# Mutating a minibinder against an Aerococcus Mga protein

The target is an Mga helix-turn-helix domain-containing protein from an unclassified Aerococcus.

Target sequence: MMRLLGSKDRRQLALIAIYQNEDDLYLTHGDLADRLSCTNATIKSDLIEIQSLFPEEIQVNQSGIWVNLAFKKMVSANYYFKKFSQEAVTYRLLFELMRASYTSVEELSQKIYVSRSSVYRAIKQINQFFNEANLELEVTTSPLALEGKELTIRLFYPFALIHYLSDTDWPFTSIS

Starting binder: MTYEEAKEKIKELMRQGDFDGALIVLLKNAKLFEDEDKLTELIEELAEIHLKNPNKYFIREYKQ

This is the structural model for those sequences.
């Protein structure tokens, strides 16, 4: 579920996917900004961050006004999604709650080394999605748990994990 | 809605790159997929649809 990623991560993932979807694609910063509904300055910042995040996978090329991404490794877009989601507190929280409940947000924040405010913000984001979709699911805070009908929870997790059930990212899926 | 109708609707939403729509249909029709074999079959078919063009999904979901 893309809405559980931050807007910057979603935009950078879409930027990578645009270039991965078409061979030998050259676009200007303006072309990218139009496609991704942002500014040229945002695109320039995104390209710097992408090069820093994926130095072994991507080479950002800028020739005159033209931007190209050369892919140095043959990995699917799911590889990049897994990398972004592994750092997203929303996905990290959902994966922990698949395995267990916790007595408090403080307990979880200590386990996964994130601030309590980051966990509360992730809870709010997840619950906003559940509420807008009318799914009758909730992440509670005392205890910290995913609450809902057992059948609904049982169906939710396999669906949410579809990206992680893929074996298209061989180096990533071999390590657990 | 019947099992066959729900399953086909979920799969069509996945082909369009609408994961959130597919999830909503699945969970609102949860009893149709209560059987573990039916759930496993659905998840495998959805994963197969996604693997055909994952880039299309990430582009479409950002724009929505």
């Amino acid at each position: 579920m893309m809405r559980l990623l931050g807007s910057k991560d979603r935009r950078q993932l879409a930027l990578i996917a645009i270039y991965q979807n078409e061979d030998d694609l050259y676009l200007t910063h303006g072309d990218l900004a139009d496609r991704l509904s942002c500014t040229n300055a945002t695109i320039k910042s995104d390209l710097i961050e992408i090069q820093s995040l994926f130095p072994e996978e991507i080479q950002v090329n800028q020739s005159g006004i033209w931007v190209n991404l050369a892919f140095k490794k043959m990995v699917s877009a799911n590889y990049y999604f897994k990398k972004f989601s592994q750092e997203a507190v929303t996905y990290r929280l959902l994966f922990e709650l698949m395995r267990a409940s916790y007595t408090s947000v403080e307990e979880l924040s200590q386990k996964i080394y994130v601030s309590r405010s980051s966990v509360y913000r992730a809870i709010k984001q997840i619950n906003q999605f559940f509420n807008e979709a009318n799914l009758e699911l909730e992440v509670t805070t005392s205890p910290l748990a995913l609450e809902g009908k057992e059948l609904t929870i049982r169906l939710f997790y396999p669906f949410a994990l579809i990206h992680y059930l893929s074996d298209t990212d061989w180096p990533f899926t071999s390590i657990s | 809605m019947t099992y066959e109708e729900a399953k086909e609707k979920i799969k069509e939403l996945m082909r369009q790159g609408d994961f959130d729509g597919a999830l909503i249909v699945l969970l609102k029709n949860a009893k149709l997929f209560e059987d573990e074999d039916k759930l496993t079959e659905l998840i495998e078919e959805l994963a197969e649809i996604h693997l055909k063009n994952p880039n299309k999904y990430f582009i479409r979901e950002y724009k929505q």

All structures and changes in binding described here are predicted, not measured.

## Ala47Lys

Is the Ala47Lys variant predicted to bind more tightly than its parent, the starting design?

Result: No, more weakly. In binder helix 3, alanine grazes target Ile162. Lysine reaches target Leu165, but binder Ile43 and Leu46 lose contact with Ile162, suggesting that the long, charged side chain disturbs nearby hydrophobic packing.

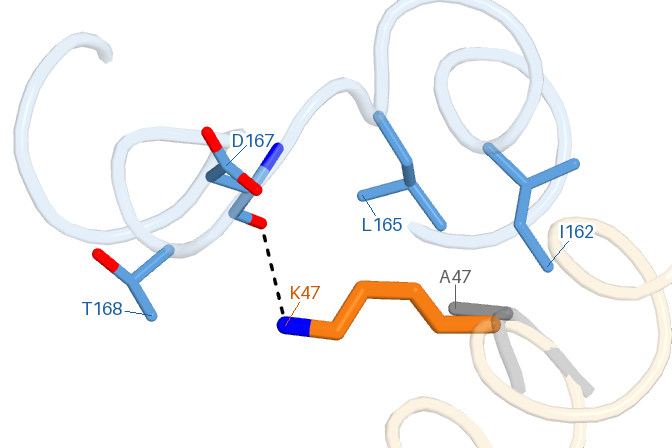
Ala47Lys, with the old side chain gray, the new one orange, and target residues including Ile162 and Leu165 blue. Each close-up shows one of several predicted models, with close polar atoms joined by dashes; the description keeps to bonds found in a majority of the models.

## Asn55Leu

What's the binding verdict on Asn55Leu?

Result: Unfavorable, with weaker predicted binding. In binder helix 4, asparagine lies against target Ala17, Gln20 and Asn21. Leucine trades the polar partners for target Ala77 and may be too bulky for this partly polar spot.

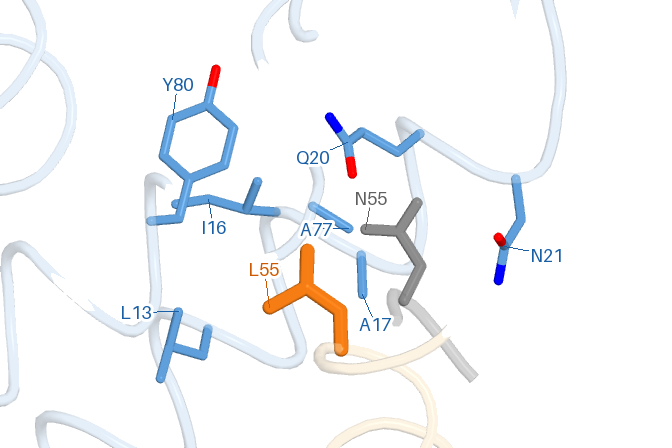
Asn55Leu beside target Ala17, Gln20, Asn21 and Ala77.

## His50Tyr

Is the binder expected to bind better with His50Tyr?

Result: Yes, and this variant becomes the parent. The helix 3 histidine hydrogen-bonds to target Asn78 and His163. Tyrosine keeps the His163 bond and rests against target Asn78, Ile162 and His163, so its larger ring probably fills the site better.

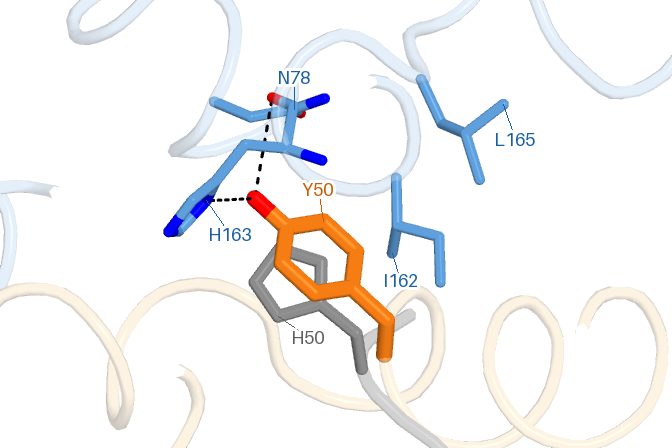
His50Tyr beside target Asn78, Ile162 and His163.

## Pro54Val/Tyr57Phe/Ile59Met

Would Pro54Val/Tyr57Phe/Ile59Met compromise the binder's hold?

Result: Unlikely; the modelled hold stays about the same, and the parent is kept. Along binder helix 4, Val54 settles against target Ala77, Phe57 brushes target Met2 instead of His163, and Met59 keeps target Ile18 while exchanging Ala17 and Asn21 for Ala14. Individual effects could be small or could cancel.

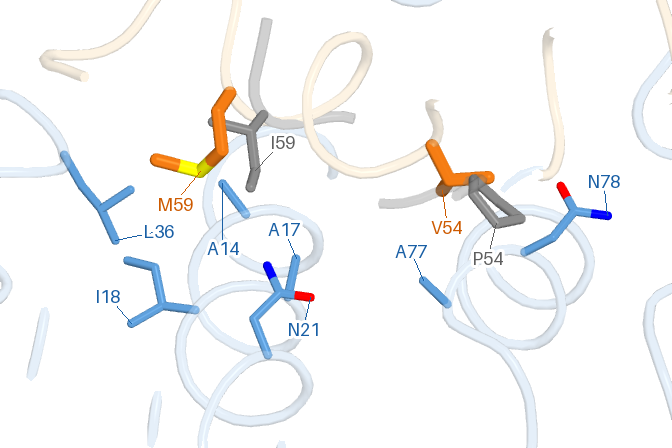
Pro54Val and Ile59Met beside target Ala14, Ile18 and Ala77.

## Pro54Phe

Before Pro54Phe goes on an order sheet, does it hurt binding?

Result: Yes, predicted binding suffers. Proline only skims target Ala77 and Asn78, whereas phenylalanine engages both, plus target Met2 and Phe81. However, binder Tyr50 loses its packing with Asn78, so the added ring may crowd a useful neighbor.

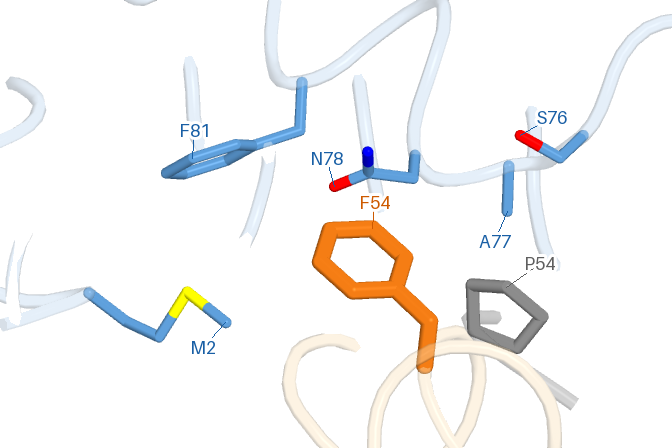
Pro54Phe among target Met2, Ala77, Asn78 and Phe81.

## Ile10His/Asp20Glu/Ala22Leu

Verdict on Ile10His/Asp20Glu/Ala22Leu?

Result: Detrimental to computed binding. In binder helix 2, Glu20 forms a salt bridge with target Arg3 in place of a hydrogen bond to the target Met1 backbone. Binder positions 22 and 10 (helix 1) both lose touch with target Phe159, as does binder Leu46. Lost packing may outweigh the salt bridge, though no single mutation can be blamed.

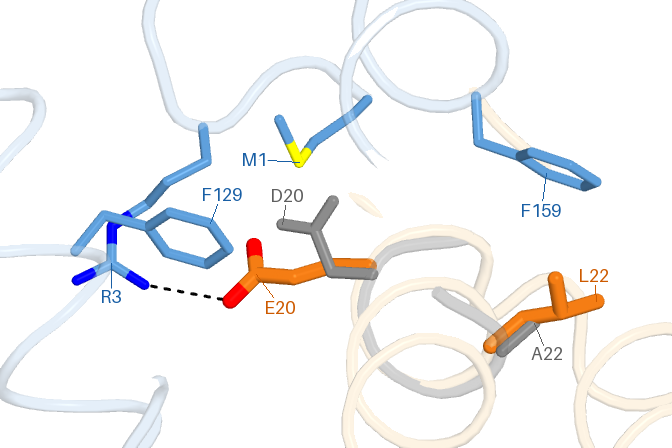
Asp20Glu and Ala22Leu beside target Met1, Arg3, Phe129 and Phe159.

## Glu44Asn

Does the Glu44Asn variant bind more tightly than the parent?

Result: No, predicted binding is essentially unchanged, and glutamate stays. This helix 3 position goes from having no stable partner to contacting target Trp170, Pro171 and Phe172, with hydrogen bonds. These additions do not explain the flat outcome.

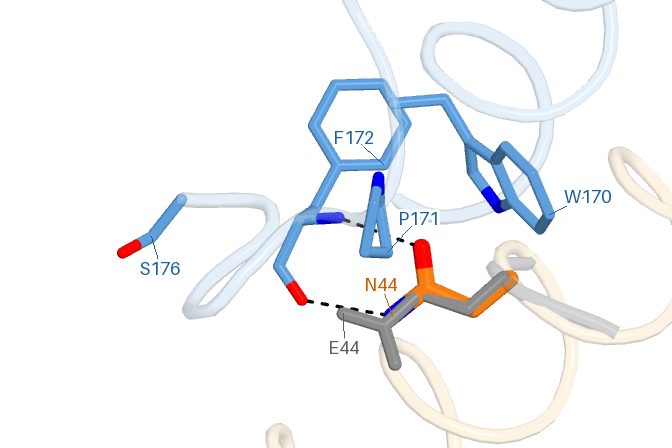
Glu44Asn beside target Trp170, Pro171 and Phe172.

## Ile24Met/Lys28Gln/Tyr57Trp

What's the binding verdict on Ile24Met/Lys28Gln/Tyr57Trp?

Result: Strongly unfavorable, with far weaker predicted binding. Binder Met24 still meets target Ala133, but Gln28 loosens the contact with target Asn134, and Trp57 loses a faint one with target His163. Binder Ala22 and Leu26 also lose target Phe159 and Leu155, respectively, hinting that the combination unsettles helix 2.

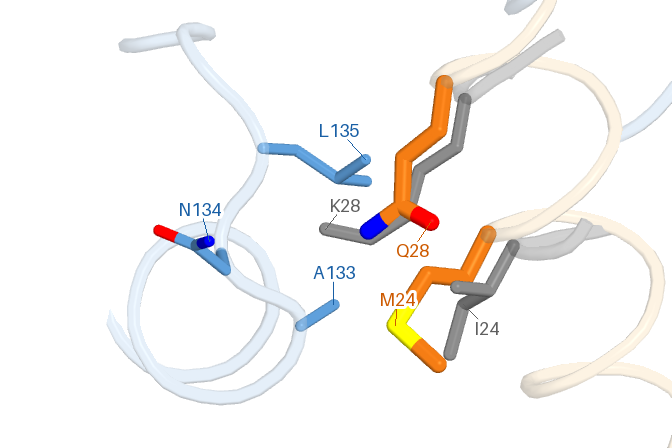
Ile24Met and Lys28Gln beside target Ala133, Asn134 and Leu135.

## Ala22Val/Glu44Tyr/Glu61Asp

Is the binder expected to bind better with Ala22Val/Glu44Tyr/Glu61Asp?

Result: No, worse. Binder Val22 loses alanine's contact with target Phe159, Tyr44 finds no lasting partner, and the shorter Asp61 scarcely reaches target Met2. Binder Phe19 also loses target Phe159 and Ile162. Both variants enlarging position 22 fare worse, suggesting limited room, but neither isolates that change.

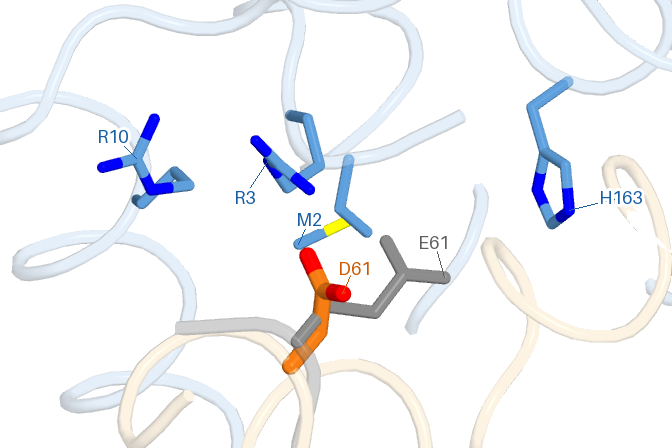
Glu61Asp beside target Met2 and Arg10.

## Asn55Ala

Would Asn55Ala compromise the binder's hold?

Result: Unlikely; the hold is predicted to tighten, and Asn55Ala joins His50Tyr in the parent. Alanine retains target Ala17, Gln20 and Asn21 while giving up Ala77, and binder Met14 gains target Phe159. Given leucine's poorer showing, a small, helix-favoring residue may seat helix 4 more comfortably.

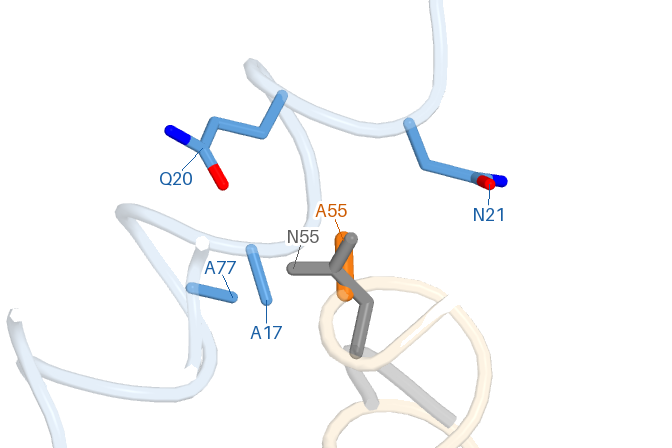
Asn55Ala beside target Ala17, Gln20, Asn21 and Ala77.

## Leu39Gln/Leu46Ala/Arg60Tyr

Before Leu39Gln/Leu46Ala/Arg60Tyr is ordered, does it hurt binding?

Result: No, it is predicted to help, and all three mutations enter the parent. In binder helix 3, Gln39 keeps target Leu155 and Ala46 keeps target Phe159. Position 60, in helix 4, has no stable target contact before or after. Binder Ile10 gains Phe159, but other contacts disappear, leaving both the cause and the responsible mutation unclear.

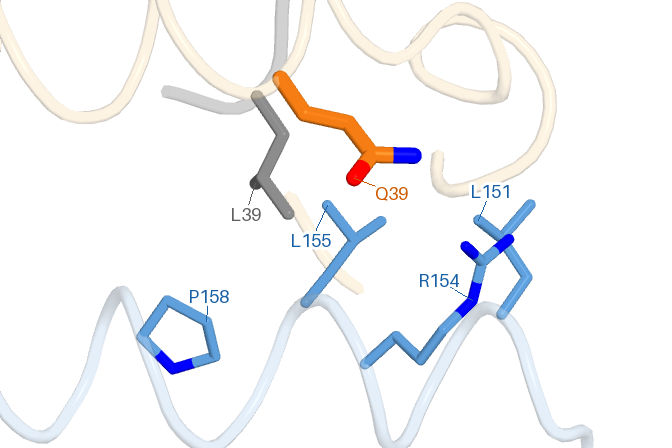
Leu39Gln beside target Leu151, Arg154, Leu155 and Pro158.

## Leu23Tyr

Verdict on Leu23Tyr?

Result: Highly detrimental to predicted binding. The helix 2 leucine nestles among target Met1, Phe156 and Phe159. Tyrosine keeps these, hydrogen-bonds to the Phe156 backbone and takes over target Ala160 from binder Phe19. Its bulk and hydroxyl probably suit this hydrophobic site poorly despite the added bond.

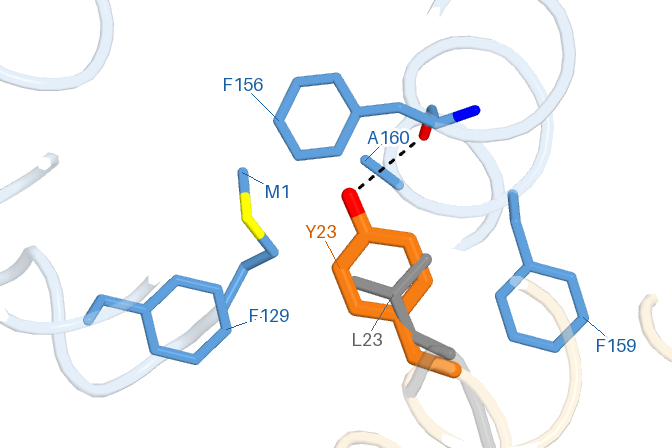
Leu23Tyr among target Met1, Phe156, Phe159 and Ala160.

## Glu44Asn on the current parent

Does Glu44Asn tighten binding in this background?

Result: No, computed binding is again essentially unchanged, and the mutation is left out. Unlike glutamate, asparagine hydrogen-bonds to target Trp170 and Phe172. Such bonds may merely replace those made with water.

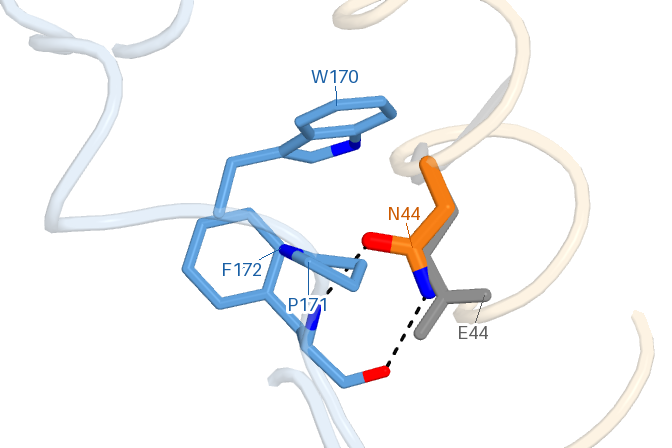
Glu44Asn near target Trp170, Pro171 and Phe172.

## Phe19Leu

What's the binding verdict on Phe19Leu?

Result: Indifferent, with no real change predicted, so the parent stands. In binder helix 2, leucine keeps target Phe159 and Ile162 but loses Ala160 and His163. Binder Leu23 picks up target Phe129 and Ala160, perhaps compensating.

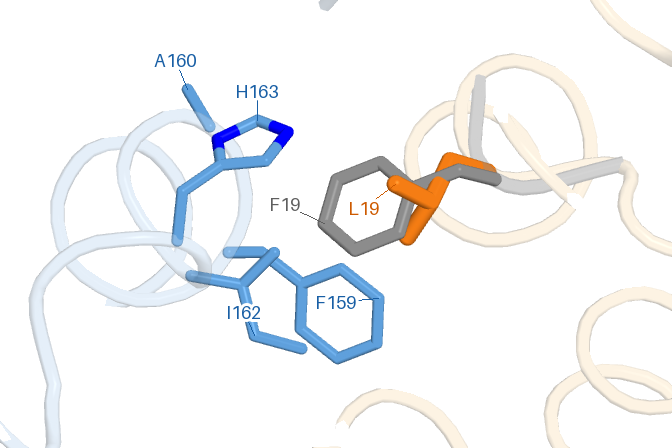
Phe19Leu beside target Phe159, Ala160, Ile162 and His163.

## Phe19Met

Is the binder expected to bind better with Phe19Met?

Result: No, about the same, and phenylalanine stays. Of the ring's partners, methionine retains only target Ile162, while binder Leu23 and Ile24 gain target Phe129. An aromatic ring appears dispensable here.

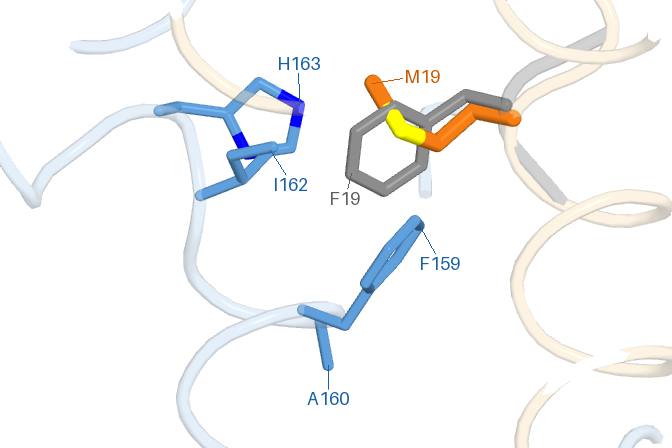
Phe19Met beside target Phe159, Ala160, Ile162 and His163.

## Lys31Glu

Would Lys31Glu compromise the binder's hold?

Result: Unlikely; the modelled hold is similar, and lysine is kept. Either side chain at this helix 2 position just grazes target Leu151, which may be why reversing the charge matters little.

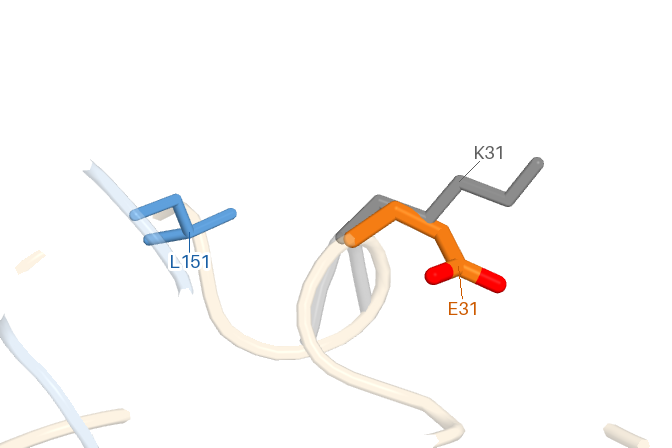
Lys31Glu near target Leu151.

## Thr40Ile

Before Thr40Ile goes on an order sheet, does it hurt binding?

Result: No, it is predicted to be essentially neutral, and the parent is retained. Neither residue at this helix 3 position contacts the target consistently, so the added hydrophobic surface presumably goes unused.

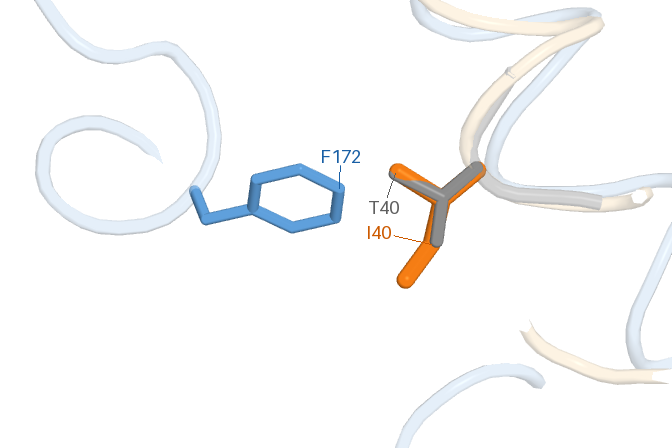
Thr40Ile with target Phe172.

## Leu39Gln/Leu46Ala/His50Tyr/Asn55Ala/Arg60Tyr

The best design overall carries these five mutations. It is predicted to bind far better than the starting binder, with a confidently modelled interface.

Final binder: MTYEEAKEKIKELMRQGDFDGALIVLLKNAKLFEDEDKQTELIEEAAEIYLKNPAKYFIYEYKQ

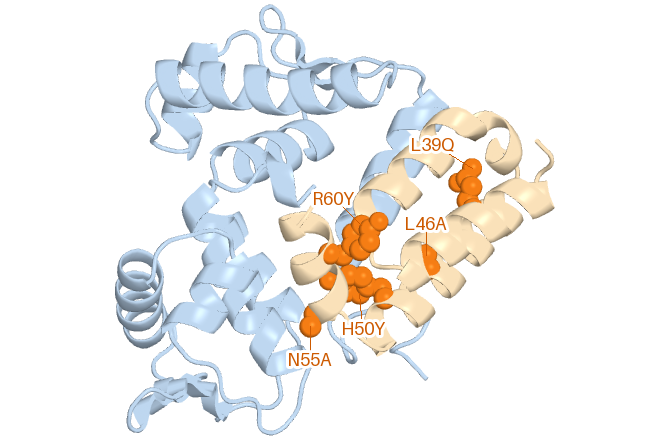
The final complex, with the target pale blue, the binder pale orange and the mutated side chains as orange spheres.

## What this target wants from a binder

The predictions favor a hydrophobic binder face, including Phe19, Ala22, Leu23, Leu26, Leu27 and Ile43, over target Leu155, Phe156, Phe159 and Ile162. Binder Phe58, Ile59 and Tyr62 cover another patch around target Met2, Ala14, Ala17 and Phe81, although positions 58 and 62 are never varied.

On the binder, the clearest computed preferences are tyrosine over histidine at 50, combining packing with a hydrogen bond, small alanine at 55, and leucine over tyrosine at 23. Position 19 accepts phenylalanine, leucine or methionine. Gln39, Ala46 and Tyr60 are supported only as a set.

The predictions argue against Tyr23, Lys47, Phe54, Leu55 and the Met24/Gln28/Trp57 combination in the binder, and more tentatively against enlarging Ala22. Extra hydrogen bonds from binder position 44 bring no expected gain. Overall, they favor side chains that fit the available space over those that simply reach more of the target.